# Nanobody edits against a Bosea response regulatory domain-containing protein

Target sequence: MDGPTGGPRVLILEDEAIIAMDVEGILTDAGFDVMATVASCAAAMDWLVADRVDVALLDLDLLDGSSDLVARRLNDLGIPFVVFSGSSQKNETIHPVFLTGGWLEKPSPAERIVAAVRQAVLPEPVA

Starting nanobody: EVQLVESGGGVVQPGGSLRLSCVASRIAISEINVAWYRQTPGNQRDWLATILVSGEVIYADSVKGRFTVSRDNAKNTVYLQMNSLRPEDTALYYCRDTQNSYWGQGTLVTVSS

Folding the sequences together gives this model.
């Protein structure tokens, strides 16, 4: 089990406050333990030094620029991620590191957000 | 719905080699990004590499030079070639379709004298 609530632990990287609140509520209602919601790459990197999550949901751009270095850090930590973006993953200008994660286009219904994040979590027990 | 099935795990001595397979069904392997992960006893999930639709492979620094990912579209398979294996490479190895977020049951690799 992951947190005191028993749900998978999630880090949300989103600089639009209303979207961040909506996604946090959606994931909390679905049983995830939202450990932090951060609006910048710097805040995400600091958080990941001190703590762990099972999955991250990240926007391509945050207050301090592209989140590609955070995506690389998540990979280095073995933390799967889902990109949540208004851009299609087929856009040629997407940094390749983002393609190593899952992809969810904005806007998405709550059920699609929950499904994408839940499916990214590695199943805890393996037989 | 996409299914990925890992195989090729087994027991191997240090310094040995092993090739893992990730076979896709219900989707062409050439149309998805495929990641390899492993989970070691007692803790840690390591991301190893991802092969992109373009054919580009992005490797974790820890396995660069020892592990190689390739794709055979005719067999609908992604391979993980592991060379110079060490006891710390002992783990349950998974492939994952990052777009559909499917995880298989994994294939066990044991490196021991």
């Amino acid at each position: 089990m992951d947190g005191p609530t028993g749900g998978p632990r999630v880090l949300i990287l989103e600089d639009e406050a209303i979207i961040a609140m909506d996604v946090e509520g959606i994931l909390t209602d679905a049983g995830f333990d939202v450990m932090a919601t951060v609006a910048s790459c710097a805040a995400a990197m600091d958080w990941l030094v001190a703590d762990r999550v099972d999955v991250a949901l990240l926007d391509l751009d945050l207050l301090d620029g592209s989140s590609d270095l955070v995506a690389r850090r998540l990979n280095d930590l073995g933390i799967p991620f889902v990109v949540f973006s208004g851009s299609s993953q087929k856009n040629e200008t997407i940094h390749p590191v983002f393609l190593t994660g899952g992809w969810l286009e904005k806007p998405s219904p709550a059920e699609r957000i929950v499904a994408a994040v839940r499916q990214a979590v590695l199943p805890e027990p393996v037989a | 719905e996409v299914q990925l099935v890992e195989s090729g795990g087994g027991v191997v001595q240090p310094g040995g080699s092993l090739r893992l397979s990730c076979v896709a069904s219900r989707i062409a392997i050439s149309e998805i990004n495929v990641a390899w992960y492993r989970q070691t006893p007692g803790n840690q999930r390591d991301w190893l590499a991802t092969i992109l639709v373009s054919g580009e492979v992005i490797y974790a620094d820890s396995v660069k030079g020892r592990f190689t990912v390739s794709r055979d579209n005719a067999k609908n398979t992604v391979y993980l070639q592991m060379n110079s294996l060490r006891p710390e490479d002992t783990a349950l190895y998974y492939c994952r379709d990052t777009q559909n977020s499917y995880w298989g049951q994994g294939t066990l690799v044991t490196v021991s004298s």

The site ran from the target's helical Pro96, Leu99 and Thr100, through Gly101, to Gln119 and Ala120 in another helix and the following loop. The nanobody binder met it with all three complementarity-determining regions (CDRs) and framework residues including Trp103. Numbering is sequential along each chain, not by an antibody scheme. All structures and binding effects were computed, not measured.

## CDR2 and CDR3 contacts

The first mutant changed binder threonine 50 to asparagine in CDR2 and threonine 98 to alanine in CDR3. Both threonines had touched target Thr100, and Thr98 also packed against and hydrogen-bonded to Gly101. The pair appeared to boost predicted binding and became the working design. Asn50 still met Thr100, while Ala98 rested on Gly101 and formed a main-chain hydrogen bond with Gly102. A smaller side chain may have let the backbones approach, although neither edit was tested alone.

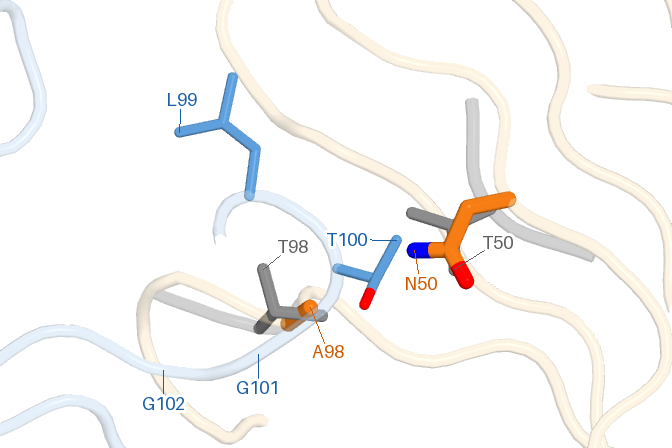
Threonine 50 to asparagine and threonine 98 to alanine near target Thr100 and Gly102, with old side chains gray, new ones orange and target residues blue. Throughout, dashed lines are the polar contacts of just the one model drawn; the text counts only contacts that most of the models share.

In CDR3, arginine 96 to proline was paired with serine 101 to glycine. Arg96 had grazed several target residues, including Pro80 and Ala120, and Ser101 lay against Gln119 and Ala120. The mutant was expected to bind far less well than the working design. The pose shifted, neither new residue held the target firmly, and binder Trp103 lost its hydrogen bonds to Gln119 and Val121. Proline's rigidity or glycine's flexibility may have reshaped the loop.

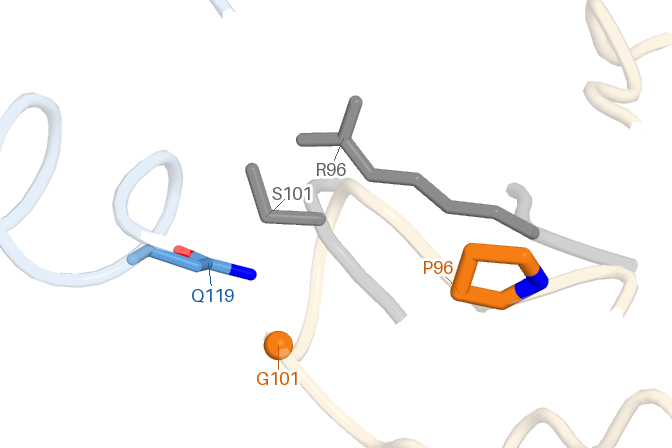
Arginine 96 to proline and serine 101 to glycine near target Gln119, with the old binder overlaid on the new pose.

CDR2 next received asparagine 50 to glutamine and tyrosine 59 to glutamine, replacing a contact with target Thr100 and a marginal one with Arg72. On this prediction, binding would be much weaker. No reliable pose emerged, but the longer amide at 50 may have crowded Thr100.

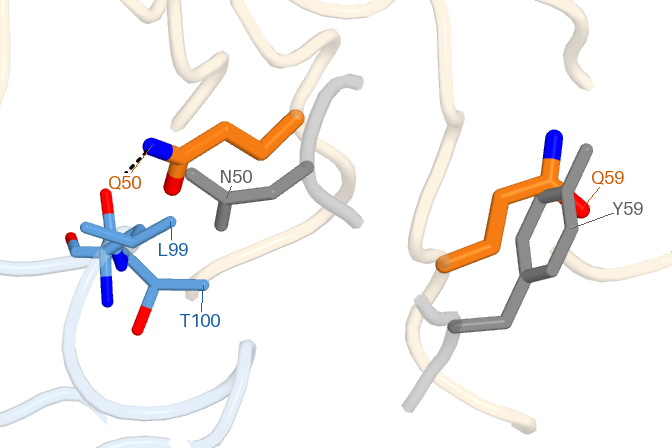
Asparagine 50 to glutamine and tyrosine 59 to glutamine, with target Leu99 and Thr100.

Asparagine 50 to tyrosine came with glutamate 56 to aspartate, also in CDR2, where Glu56 had rested on target Pro96. The combination severely impaired modelled binding. The complex was uncertain; limited room at 50 was again a plausible cause.

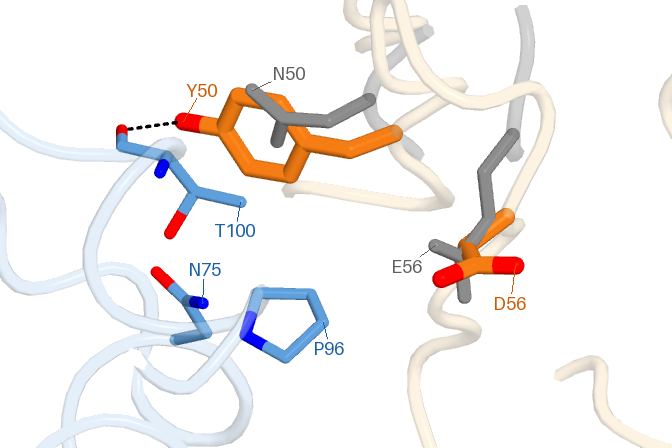
Asparagine 50 to tyrosine and glutamate 56 to aspartate, with target Pro96 and Thr100.

Arginine 96 to tyrosine and serine 101 to arginine revisited the loosely engaged Arg96 and the serine against target Gln119 and Ala120. Together they produced tighter predicted binding, and both were kept. Tyr96 packed on Ala120, while Arg101 reached Ala116 and hydrogen-bonded to Gln119 and the backbone of the target's own Trp103. Either the ring's packing or the new polar contacts could have explained the gain.

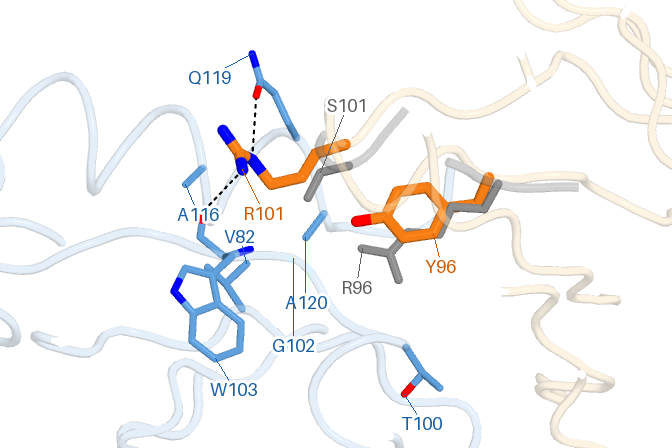
Arginine 96 to tyrosine and serine 101 to arginine, with target Trp103, Ala116, Gln119 and Ala120.

## Around target Leu99, Thr100 and Ala120

Leucine 52 to tyrosine in CDR2 accompanied tyrosine 96 to tryptophan, enlarging the residues against target Leu99 and Ala120, respectively. In the model, this appeared to compromise binding badly. The mutant had no dependable placement, and either larger ring might have been hard to accommodate.

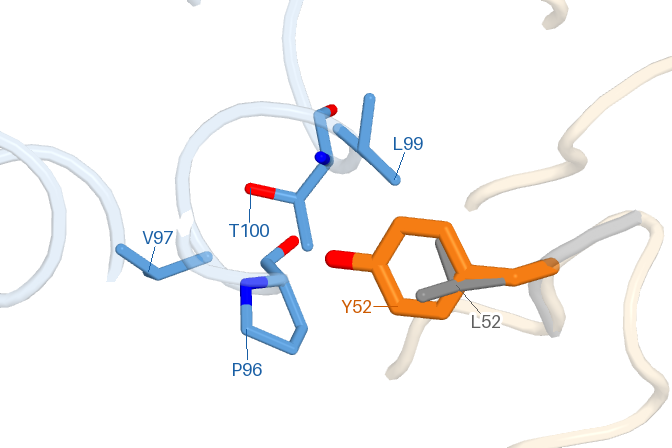
Leucine 52 to tyrosine near target Pro96 and Leu99, overlaid on the earlier pose.

Asparagine 33 to phenylalanine in CDR1 and leucine 52 to phenylalanine altered two contacts with target Leu99: Asn33's hydrogen bond to its backbone and Leu52's packing. This mutant was expected to fall far short of the working design. Its pose was unresolved, but phenylalanine's side chain could not have supplied that hydrogen bond.

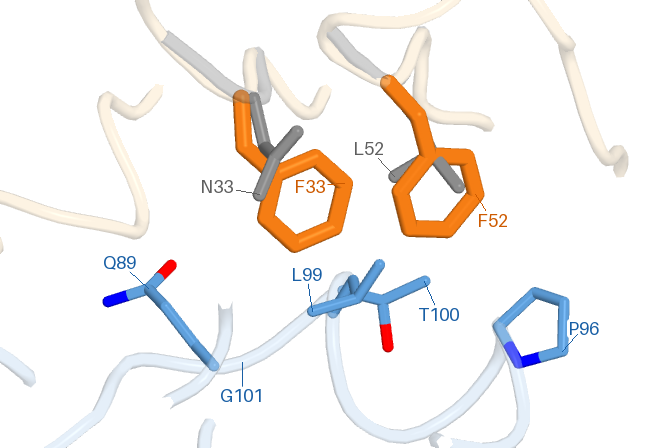
Asparagine 33 and leucine 52 to phenylalanine around target Leu99, overlaid on the earlier pose.

Within CDR3, tyrosine 96 to methionine and glutamine 99 to threonine replaced the ring on target Ala120 and a faint contact with Gln89. Binding was predicted to be much weaker. No trustworthy complex was obtained; flexible methionine may have substituted poorly for the ring.

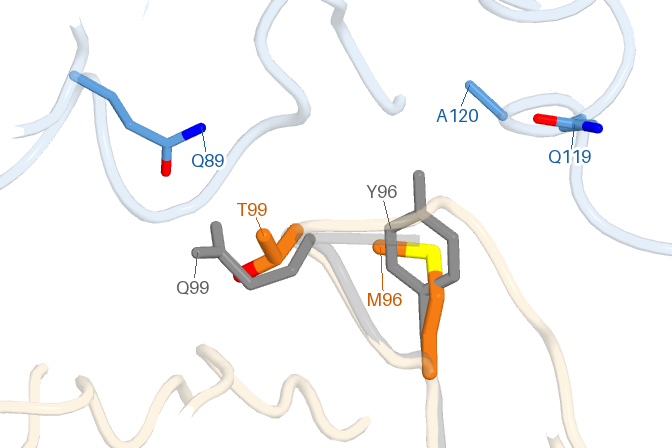
Tyrosine 96 to methionine and glutamine 99 to threonine near target Gln89 and Ala120, overlaid on the earlier pose.

Asparagine 50 to threonine restored the original neighbor of target Thr100, while tyrosine 96 to phenylalanine removed the hydroxyl from the ring on Ala120. These edits greatly impaired computed binding. Thr50 still touched Thr100, but Phe96 had no stable partner. Binder Arg45 lost its salt bridge to target Asp54, and binder Asp61 approached the like-charged Asp76. The hydroxyl may have mattered, though the reversion at 50 confounded that reading.

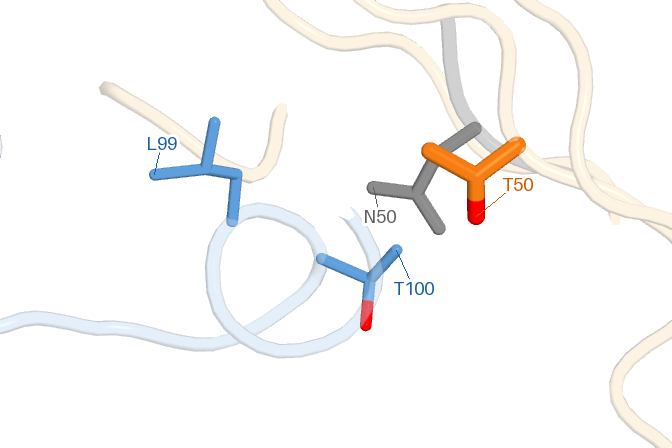
Asparagine 50 to threonine, with target Leu99 and Thr100.

Leucine 52 to phenylalanine and tyrosine 96 to phenylalanine were then combined at the contacts with target Leu99 and Ala120. They produced far looser predicted binding than the working design. With no credible pose, extra bulk at 52 and the missing hydroxyl at 96 both remained possible causes.

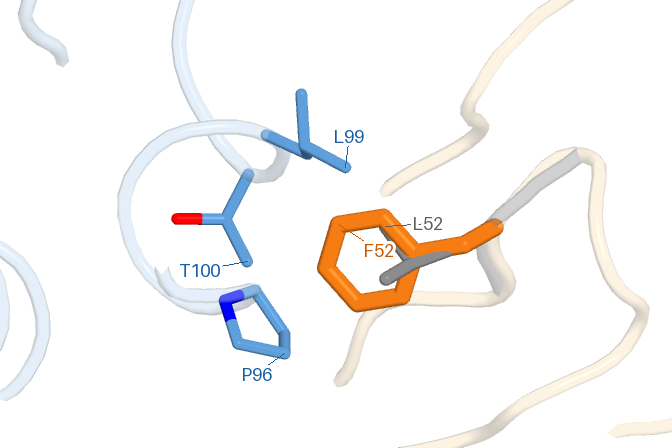
Leucine 52 to phenylalanine near target Pro96 and Leu99, overlaid on the earlier pose.

## The Pro96 and Gln119 flanks

Glutamate 56 to lysine reversed a charge that grazed target Pro96, and arginine 101 to lysine altered the hydrogen-bond donor to target Trp103 and Gln119. The pair appeared to reduce modelled binding sharply. The binder could not be placed reliably, so contacts offered no explanation.

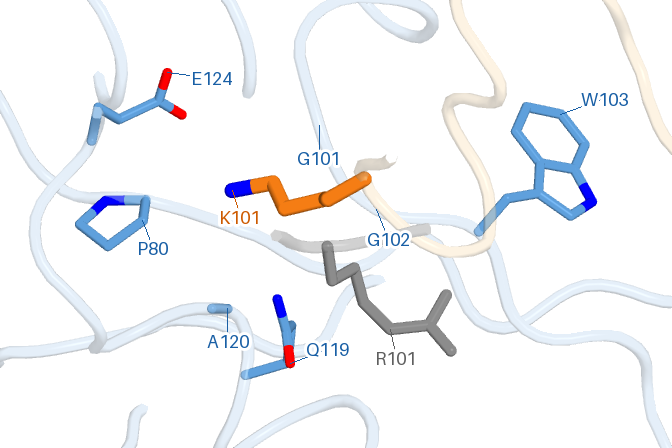
Arginine 101 to lysine, with target Trp103 and Gln119.

Isoleucine 58 to leucine, at a CDR2 contact with target Pro96, came with arginine 101 to serine, which removed the side chain reaching Trp103, Ala116 and Gln119. The mutant was expected to surpass the working design in binding, and replaced it. Leu58 packed on Pro96, now joined by Glu56, and Ser101 rested on Gln119. Arginine's hydrogen bonds were thus dispensable here, perhaps because the fit around Pro96 improved.

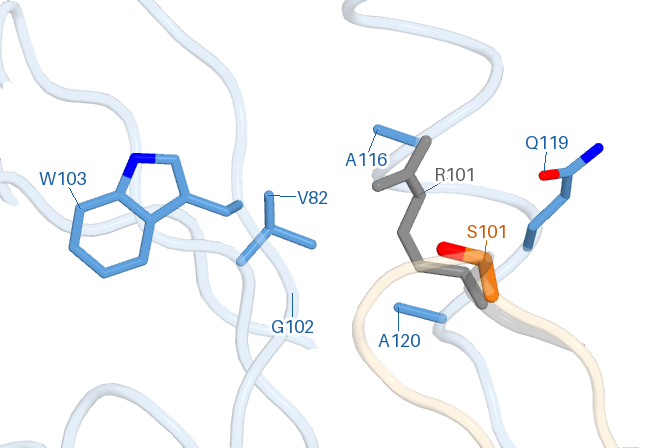
Arginine 101 to serine, with target Trp103, Ala116 and Gln119.

Leucine 52 to serine was paired with tyrosine 96 to tryptophan. Leu52 had covered target Pro96 and Leu99, whereas Tyr96 now only brushed Gln119 and Ala120. On this prediction, binding would be far weaker. The pose was indeterminate, but small, polar serine probably covered that nonpolar patch poorly.

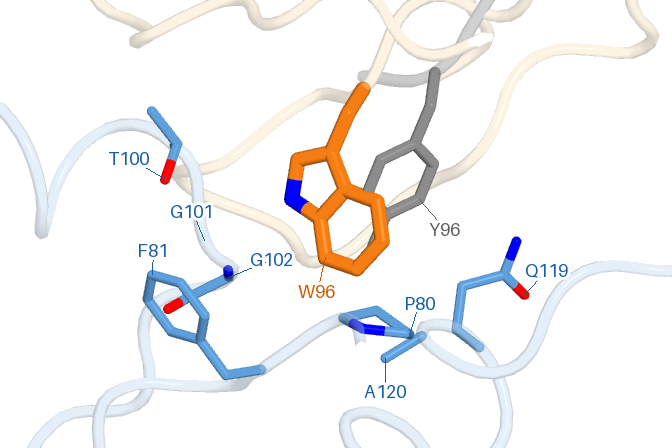
Tyrosine 96 to tryptophan, with target Pro80, Gln119 and Ala120.

Asparagine 50 to histidine and leucine 52 to valine changed the residues facing target Thr100 and the Pro96–Leu99 patch. They markedly impaired predicted binding. No convincing complex formed; histidine may have been too bulky, or valine too short.

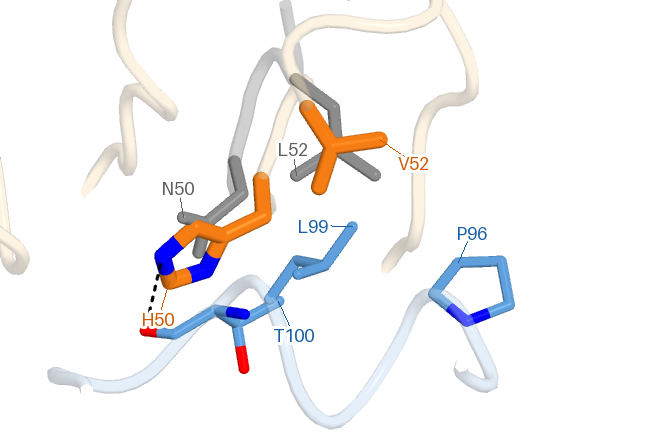
Asparagine 50 to histidine and leucine 52 to valine, with target Pro96, Leu99 and Thr100.

Leucine 58 to tyrosine and tyrosine 96 to leucine exchanged side chains between the contact with target Pro96 and the light one with Gln119 and Ala120. The swap produced much looser computed binding. The pose was unreliable, leaving only the suggestion that shape mattered beyond hydrophobicity.

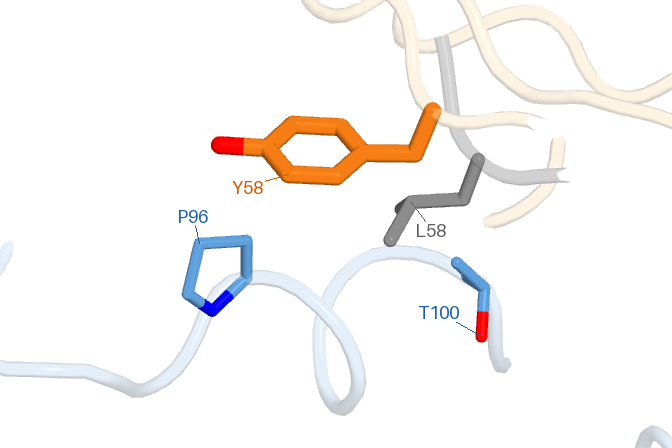
Leucine 58 to tyrosine, with target Pro96 and Thr100.

## CDR1 and CDR3 contacts

Asparagine 33 to aspartate and serine 101 to glycine altered the hydrogen bond to target Leu99 and the packing on Gln119. Predicted binding appeared heavily compromised. Both new residues barely reached the target, and binder Trp103 lost its hydrogen bond to Ala120. Aspartate lacks asparagine's donor group, which plausibly cost the Leu99 bond.

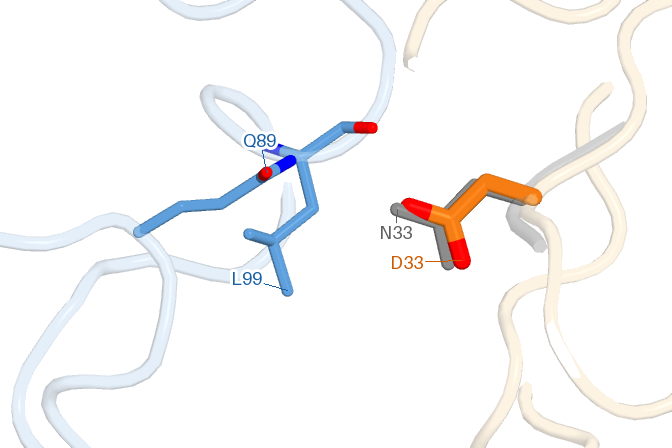
Asparagine 33 to aspartate, with target Gln89 and Leu99.

Alanine 98 to glutamine and glutamine 99 to threonine replaced residues resting on target Gly101 and Gln89. The mutant was expected to bind far less well than the working design. Gln98 gained a hydrogen bond to the Thr100 backbone, but Thr99 made no lasting contact. Binder Tyr37 left Gly78 and Pro80, and Arg45 left Asp54, suggesting that the local gain came at the framework's expense.

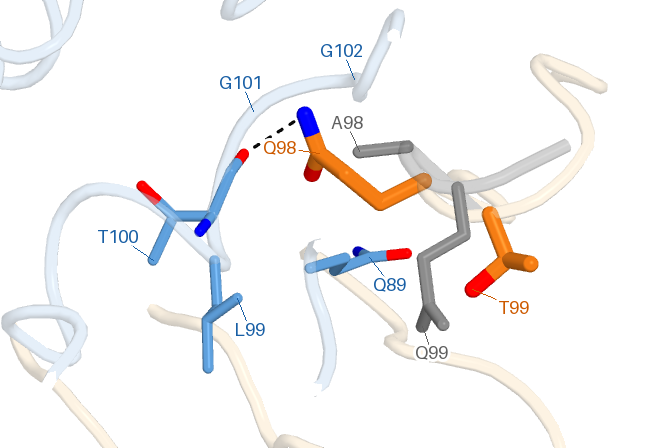
Alanine 98 to glutamine and glutamine 99 to threonine, with target Gln89, Thr100 and Gly101.

Asparagine 33 to isoleucine and tyrosine 96 to arginine replaced the donor to target Leu99 and the ring near Gln119 and Ala120. Binding was predicted to be much weaker. No pose could be trusted, but because earlier designs had accommodated Arg96, the loss of Asn33 was the likelier cause.

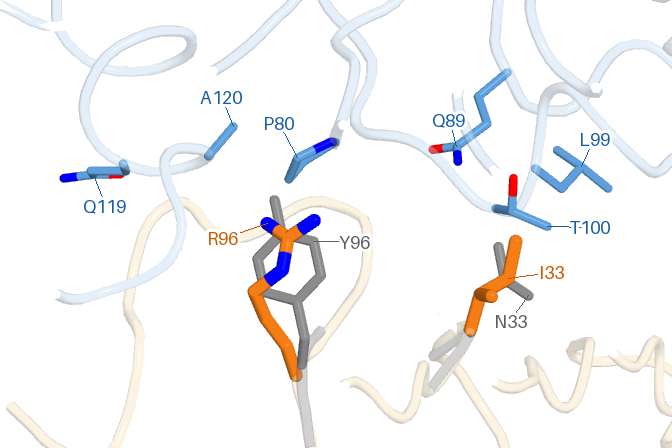
Asparagine 33 to isoleucine and tyrosine 96 to arginine near target Leu99 and Ala120, overlaid on the earlier pose.

## The assembled interface

The best design carried Asn50, Leu58, Tyr96 and Ala98, with Ser101 restored. It had a confidently modelled interface and was predicted to bind far better than the starting nanobody.

Final nanobody: EVQLVESGGGVVQPGGSLRLSCVASRIAISEINVAWYRQTPGNQRDWLANILVSGEVLYADSVKGRFTVSRDNAKNTVYLQMNSLRPEDTALYYCYDAQNSYWGQGTLVTVSS

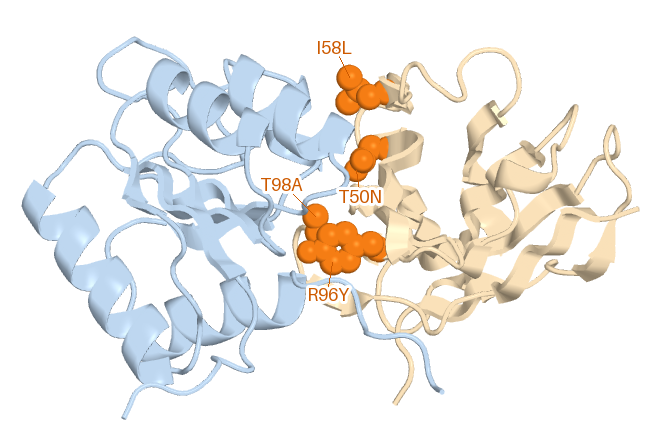
The final complex, with the target pale blue, the binder pale orange and side chains differing from the start as orange spheres.

Although paired edits left individual contributions uncertain, the predictions favored a hydrogen-bond donor at binder position 33 for the target's Leu99 backbone, compact asparagine at 50 against Thr100, and leucines at 52 and 58 over Pro96. In CDR3 they favored tyrosine at 96, small alanine at 98 against Gly101, glutamine at 99, and serine or arginine at 101 beside Gln119.

The unedited framework carried much of the interface. Binder Trp103 hydrogen-bonded to the target backbone from Gln119 to Val121, Tyr37 and Tyr94 packed on Leu122, and Arg45 formed salt bridges with Asp54 and Glu124. The predictions disfavored combinations that loosened these contacts, removed Asn33, enlarged residue 50, replaced Leu52 or Tyr96, or put glycine at 101.